User: The target is the TNase-like domain of Staphylococcal nuclease domain-containing protein 1 from Schizosaccharomyces pombe.

Target sequence: RKLSVIIENVISGSRFRCFCPKENCYFMFACAGIRTPRTARNDQEKGEPFAEESLSLAKSLLQHDAQVEILSVDNNGCFLGDIYVNHDTNFALKLLSQGLAWCQGYASQSNVQYSQYHDTEAAAKEQKVGMWHD

Starting minibinder: MSFAERYVKRRGLKPGEIKELKILATAYRFARENLSDEEAEKYVKAMYERNKHRLPSLSEEDVKEILREMIKEVQ

Structure prediction before any mutation:
Amino acid sequence: RKLSVIIENVISGSRFRCFCPKENCYFMFACAGIRTPRTARNDQEKGEPFAEESLSLAKSLLQHDAQVEILSVDNNGCFLGDIYVNHDTNFALKLLSQGLAWCQGYASQSNVQYSQYHDTEAAAKEQKVGMWHD
Amino acid sequence: MSFAERYVKRRGLKPGEIKELKILATAYRFARENLSDEEAEKYVKAMYERNKHRLPSLSEEDVKEILREMIKEVQ
């Protein structure tokens, strides 16, 4: 089921802290089926290339209504699934299309459009966008 | 009197522990509505581990029993 949420915090390009008003519940959420570049953990390390770009795109969600579809949970209590913005735009596909994420296999992908994710990544690589520019 | 209130009276739990149990119960109900029973248990275990310092009077098994009963009574 899709849940209407408020994005309270953006942790990375693909990880969020969400609030569901109808359930009065806060939870951690991450996009299933992808990875985004890791940001720096402290001042003495650099993040991965394009981490700040992915983060910046995700931060644009802080002022918009979003919907999530929860598929599973990881061992740290983070929900995994799909997040939709701006009239049902799948955010993982948006990241992939801009070369700001890459596909990573996920055991429970019944609600993840796996072939569409890979097709979108492949198109971004062919067009040399984002992290694929070289 | 709810199960949680009866349990609190019997065990003498502190107000902070009662508050944390109510937060966990809300989280567990939310997880049960959106995940399989197995994954909802996984979520509650993770939340318990993160917050167990706020439940010094209760073991993990105590918490699981309380949460399962709280959900049954409310449902």
């Amino acid at each position: 089921r899709k849940l209407s949420v408020i994005i309270e915090n953006v942790i990375s390009g693909s990880r969020f802290r969400c609030f569901c008003p109808k359930e009065n519940c806060y939870f951690m959420f991450a996009c299933a089926g992808i990875r985004t570049p890791r940001t720096a953990r402290n001042d003495q390390e650099k993040g991965e290339p394009f981490a700040e770009e992915s983060l910046s795109l995700a931060k644009s969600l802080l002022q918009h209504d979003a919907q999530v579809e929860i598929l599973s949970v990881d061992n740290n209590g983070c929900f995994l699934g799909d997040i939709y913005v701006n009239h049902d735009t799948n955010f993982a596909l948006k990241l992939l299309s801009q070369g700001l994420a890459w596909c990573q296999g996920y055991a429970s992908q019944s609600n993840v459009q796996y072939s569409q994710y890979h097709d979108t990544e492949a198109a971004a690589k062919e067009q040399k966008v984002g992290m694929w520019h070289d | 009197m709810s199960f949680a209130e009866r349990y609190v009276k019997r065990r003498g739990l502190k107000p902070g522990e009662i508050k944390e149990l109510k937060i966990l119960a809300t989280a567990y109900r939310f997880a049960r509505e959106n995940l399989s029973d197995e994954e909802a248990e996984k979520y509650v275990k993770a939340m318990y581990e993160r917050n167990k310092h706020r439940l010094p009077s209760l073991s993990e098994e105590d918490v699981k029993e309380i949460l399962r009963e709280m959900i049954k009574e409310v449902q």

Advisor: All structures and binding effects discussed here are computed predictions, not measurements.

User: How's binding affected by Arg29Lys in the binder?

Advisor: It isn't, really, in the prediction. Both side chains reach from helix 2 to form a salt bridge with target Glu23, so the swap preserves the charge pairing. The starting design remains the reference.

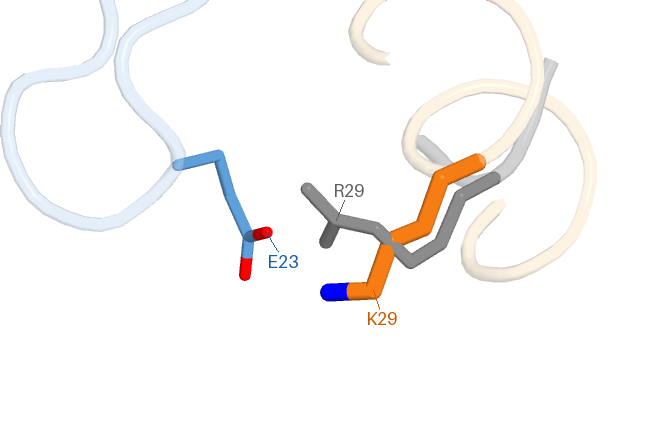
Arg29Lys beside target Glu23, with the old side chain gray, the new one orange and the target blue. Only one of the repeated predictions is pictured each time, with dashes for its possible hydrogen bonds; a bond that most other predictions lack is treated as absent in the text.

User: Is this binder improved by Glu17Pro/Val63Ile/Glu69Asp?

Advisor: It appears not; predicted binding worsens, so the reference stands. None of these positions touches the target consistently, before or after, and the contacts don't explain the loss. Proline may disturb helix 2, but the two substitutions in helix 4 could also matter.

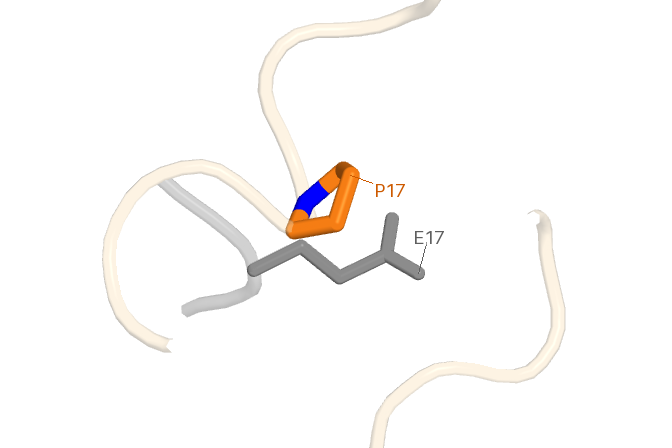
Glu17Pro, with no target residue near enough to draw.

User: Would you keep the Glu39His mutant or drop it?

Advisor: Either way; modelled binding hardly shifts. Histidine rests against target Ser72 and Val73 as glutamate does, suggesting this helix 3 position needs no negative charge. The reference retains Glu39.

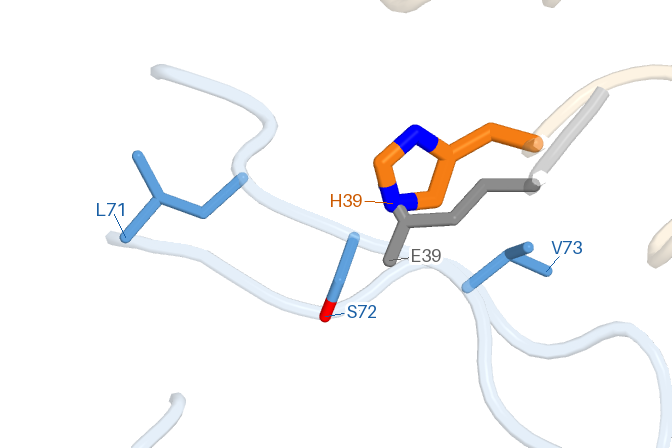
Glu39His beside target Leu71, Ser72 and Val73.

User: Up, down, or flat: binding after Ala40Lys/Lys42Glu/Ala46Ser?

Advisor: Far down, as predicted. In the reference's helix 3, Lys42 lies along target Val73, Asp74 and Asn75, hydrogen bonding to Asn75 and the Val73 backbone. Binder Ala46 touches target Asn76, while Ala40 has no stable contact. The mutant cannot be placed reliably on the target and is dropped, without showing which substitution is responsible.

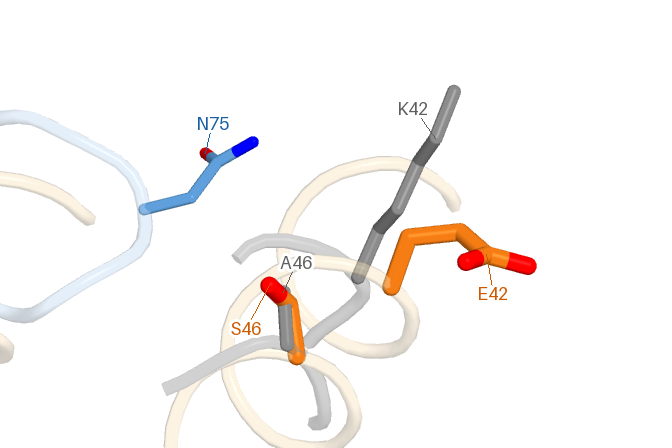
Lys42Glu and Ala46Ser near target Asn75, with the old binder overlaid on the new pose.

User: Categorise Ala46Tyr: affinity-enhancing, affinity-reducing, or affinity-neutral.

Advisor: Affinity-neutral, by prediction. Tyrosine keeps the contact with target Asn76, hydrogen bonds to its backbone and reaches Gly77. Meanwhile, binder Lys42 loses its contact with target Asp74 and its hydrogen bond to Asn75, perhaps cancelling the gain. Ala46 stays.

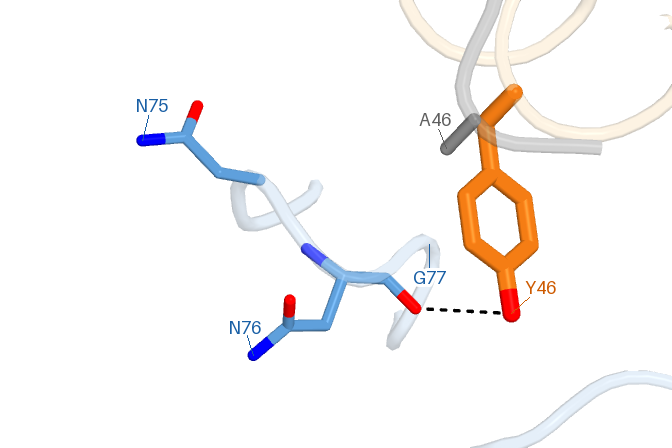
Ala46Tyr beside target Asn75, Asn76 and Gly77.

User: How's binding affected by Asn34Leu/Arg50Lys/Ile66Val?

Advisor: Little change is expected. Leu34 keeps asparagine's contact with target Ile70 and adds Leu3, but binder Phe30 and Leu35 both let go of Ile70. Lys50 preserves arginine's hydrogen bond to the target Asn76 backbone, and position 66 makes no lasting contact. None is carried forward.

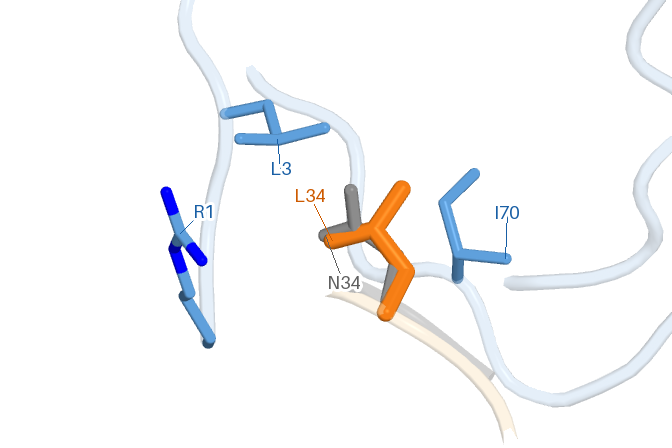
Asn34Leu beside target Arg1, Leu3 and Ile70.

User: Is the binder improved by Lys42Glu alone?

Advisor: It appears not; computed binding worsens sharply, leaving no trustworthy pose. Glutamate's side chain cannot donate lysine's hydrogen bonds to target Val73 and Asn75, and its charge may repel Asp74. This substitution could account for the loss with Ala40Lys/Lys42Glu/Ala46Ser. Lys42 stays.

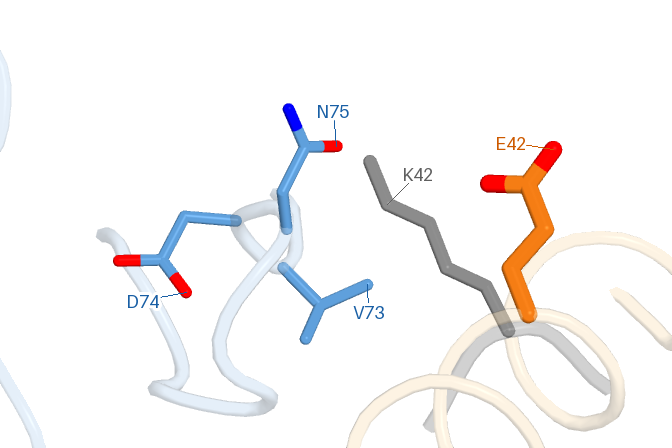
Lys42Glu beside target Val73, Asp74 and Asn75.

User: Would you keep Ala27Gly or drop it?

Advisor: Keep it; predicted binding improves, making this the reference. Alanine in helix 2 only grazes target Cys25, and glycine grazes Cys25 and Phe79. Binder Leu35 trades target Val73 for Leu71, and binder Asn34 loosens from target Ile70. Removing the methyl may let the helix settle differently, though the contacts offer no clear explanation.

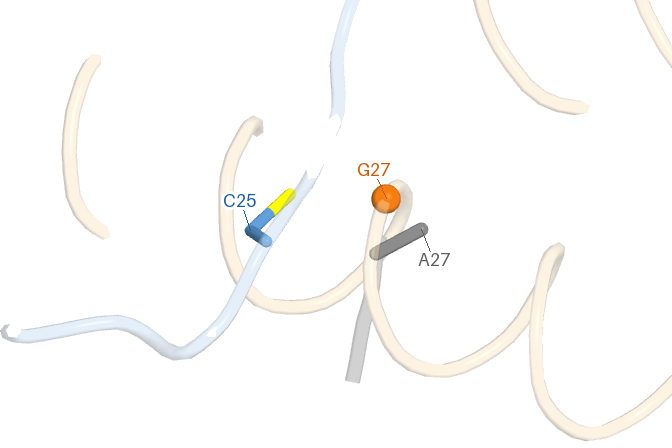
Ala27Gly beside target Cys25.

User: Up, down, or flat: binding after Arg29Lys on this reference?

Advisor: Flat, in the model. Here arginine forms both a salt bridge and a backbone hydrogen bond with target Glu23, whereas lysine holds no steady contact. That pairing seems dispensable, although a new backbone hydrogen bond between binder Glu33 and target Arg1 may compensate. Arg29 stays.

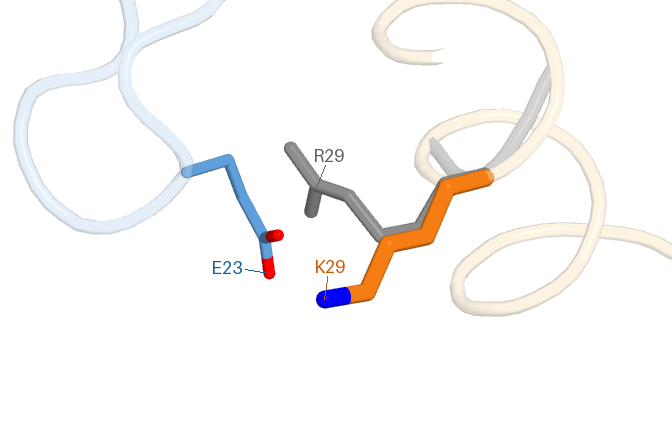
Arg29Lys near target Glu23.

User: How would you categorise Thr26Phe/Arg29Gln/Phe30Trp?

Advisor: Affinity-reducing, by prediction, so the reference holds. Phe26 extends threonine's contact with target Cys25 to Cys20, Glu23 and Phe27, while Gln29 gives up Glu23. Binder Phe30 nestles among target Leu3, Glu23, Cys25, Phe27, Ile70 and Phe79, but tryptophan retains only Leu3 and Ile70. Binder Ala31 and Leu35 also lose target Phe79. Two enlarged side chains may crowd this largely hydrophobic patch, though no substitution is isolated.

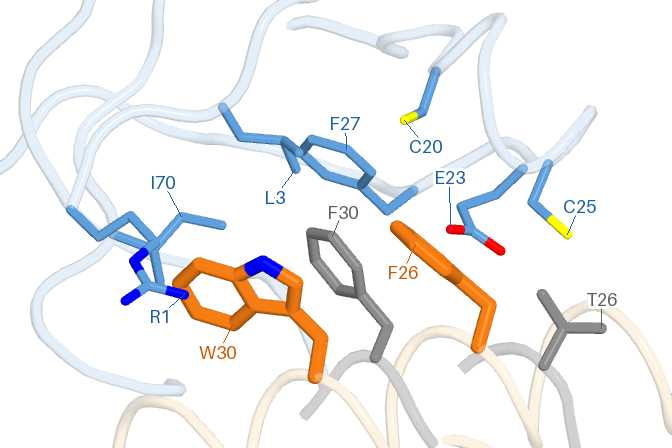
Phe30Trp and Thr26Phe among target residues including Leu3, Cys25, Phe27 and Ile70.

User: How's binding affected by Val8Ala/Glu20Leu/Phe30Ile?

Advisor: Positively, in the prediction, and this mutant becomes the reference. Ile30 keeps target Glu23, Cys25, Phe27 and Phe79 while releasing Leu3 and Ile70, and binder Met47 now meets target Gly77. Positions 8 and 20 have no persistent target contact either way. A better fit for the smaller isoleucine is plausible, but this mutant cannot apportion credit.

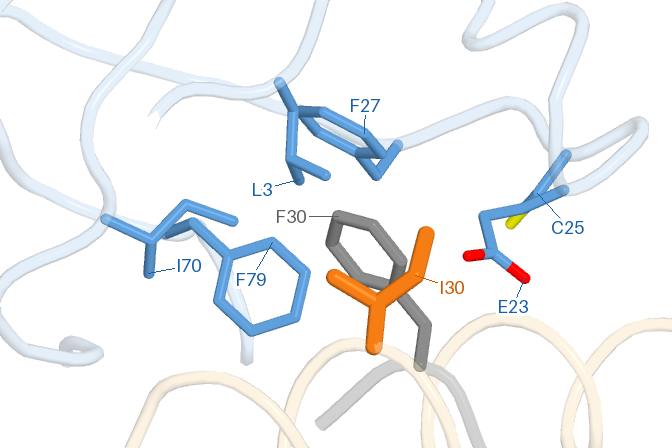
Phe30Ile among target Leu3, Glu23, Cys25, Phe27, Ile70 and Phe79.

User: Is this binder improved by Leu35Tyr?

Advisor: It appears not; modelled binding is far worse. From the loop between helices 2 and 3, leucine fits against target Ile70, Leu71, Ser72, Val73 and Phe79. With tyrosine, no reliable pose emerges, possibly because the longer, hydroxyl-tipped ring cannot fit there. Leu35 stays.

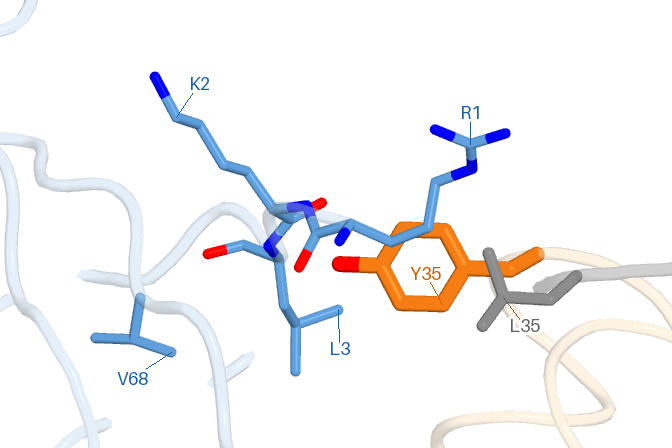
Leu35Tyr near target Arg1, Lys2, Leu3 and Val68, with the old binder overlaid on the new pose.

User: Would you keep Asn34Trp or drop it?

Advisor: Keep it as the reference; predicted binding improves slightly. Asparagine, at the end of helix 2, only brushes target Arg1, Leu3 and Ile70. Tryptophan lies against these plus Lys2 and Glu69, so its broad ring probably covers surface that asparagine leaves exposed.

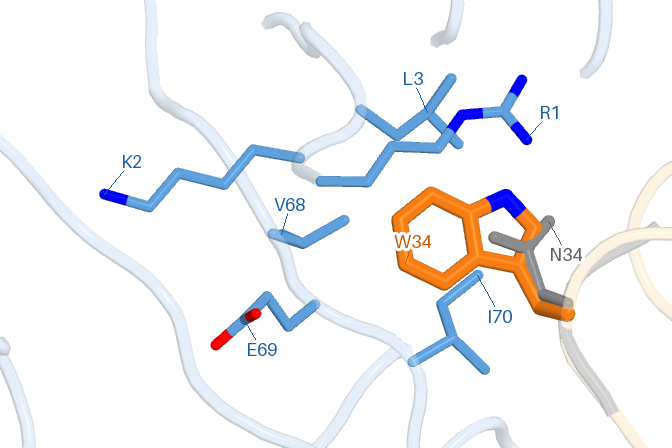
Asn34Trp beside target Arg1, Lys2, Leu3, Val68, Glu69 and Ile70.

User: Up, down, or flat: binding after Ile30Phe?

Advisor: Down, in the prediction. Phenylalanine regains target Leu3 and Ile70, but binder Trp34 leaves target Lys2, Glu69 and Ile70 for Lys22 and a hydrogen bond to Glu23. The two rings may compete for space. This single substitution supports keeping Ile30, at least alongside Trp34.

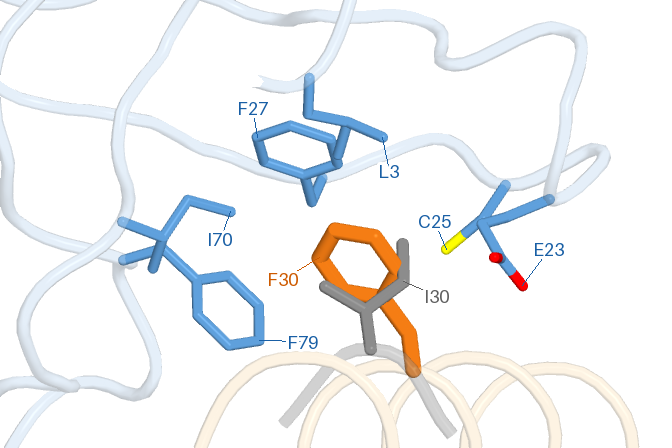
Ile30Phe among target Leu3, Glu23, Cys25, Phe27, Ile70 and Phe79.

User: Which design comes out best overall?

Advisor: The one carrying Val8Ala/Glu20Leu/Ala27Gly/Phe30Ile/Asn34Trp. It is predicted to bind far better than the start, with a confidently modelled interface.

Final sequence: MSFAERYAKRRGLKPGEIKLLKILATGYRIAREWLSDEEAEKYVKAMYERNKHRLPSLSEEDVKEILREMIKEVQ

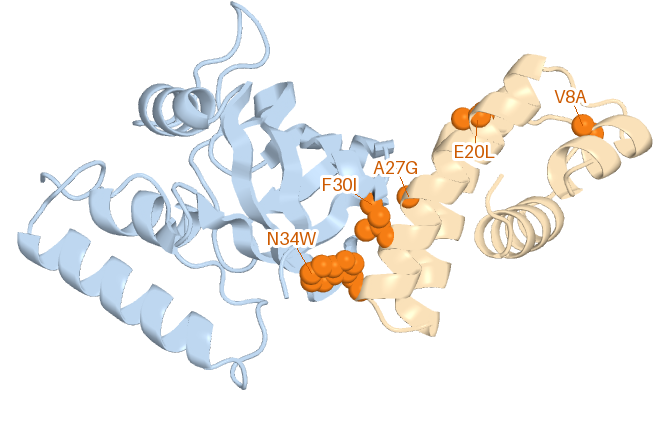
The final complex, with the target pale blue, the binder pale orange and the substituted side chains as orange spheres.

User: What does this target want from a binder?

Advisor: The predictions favor moderately sized aliphatic side chains at the centre: binder Ile30 against target Cys25, Phe27 and Phe79, and binder Leu35 against target Ile70 through Val73. Nearby, they prefer glycine to alanine at binder position 27, and slightly favor a broad tryptophan at 34, covering target Leu3 and Ile70.

On helix 3, they favor Lys42, a positively charged hydrogen-bond donor facing target Val73 through Asn75. Binder Tyr43 also sits against target Val73, Gly77 and Phe79, though no mutant tests it. Binder positions 29, 39 and 46 tolerate lysine, histidine and tyrosine respectively, without gain.

The predictions argue against glutamate at binder position 42, tyrosine at 35, and an aromatic ring at 30 alongside another at 26 or 34.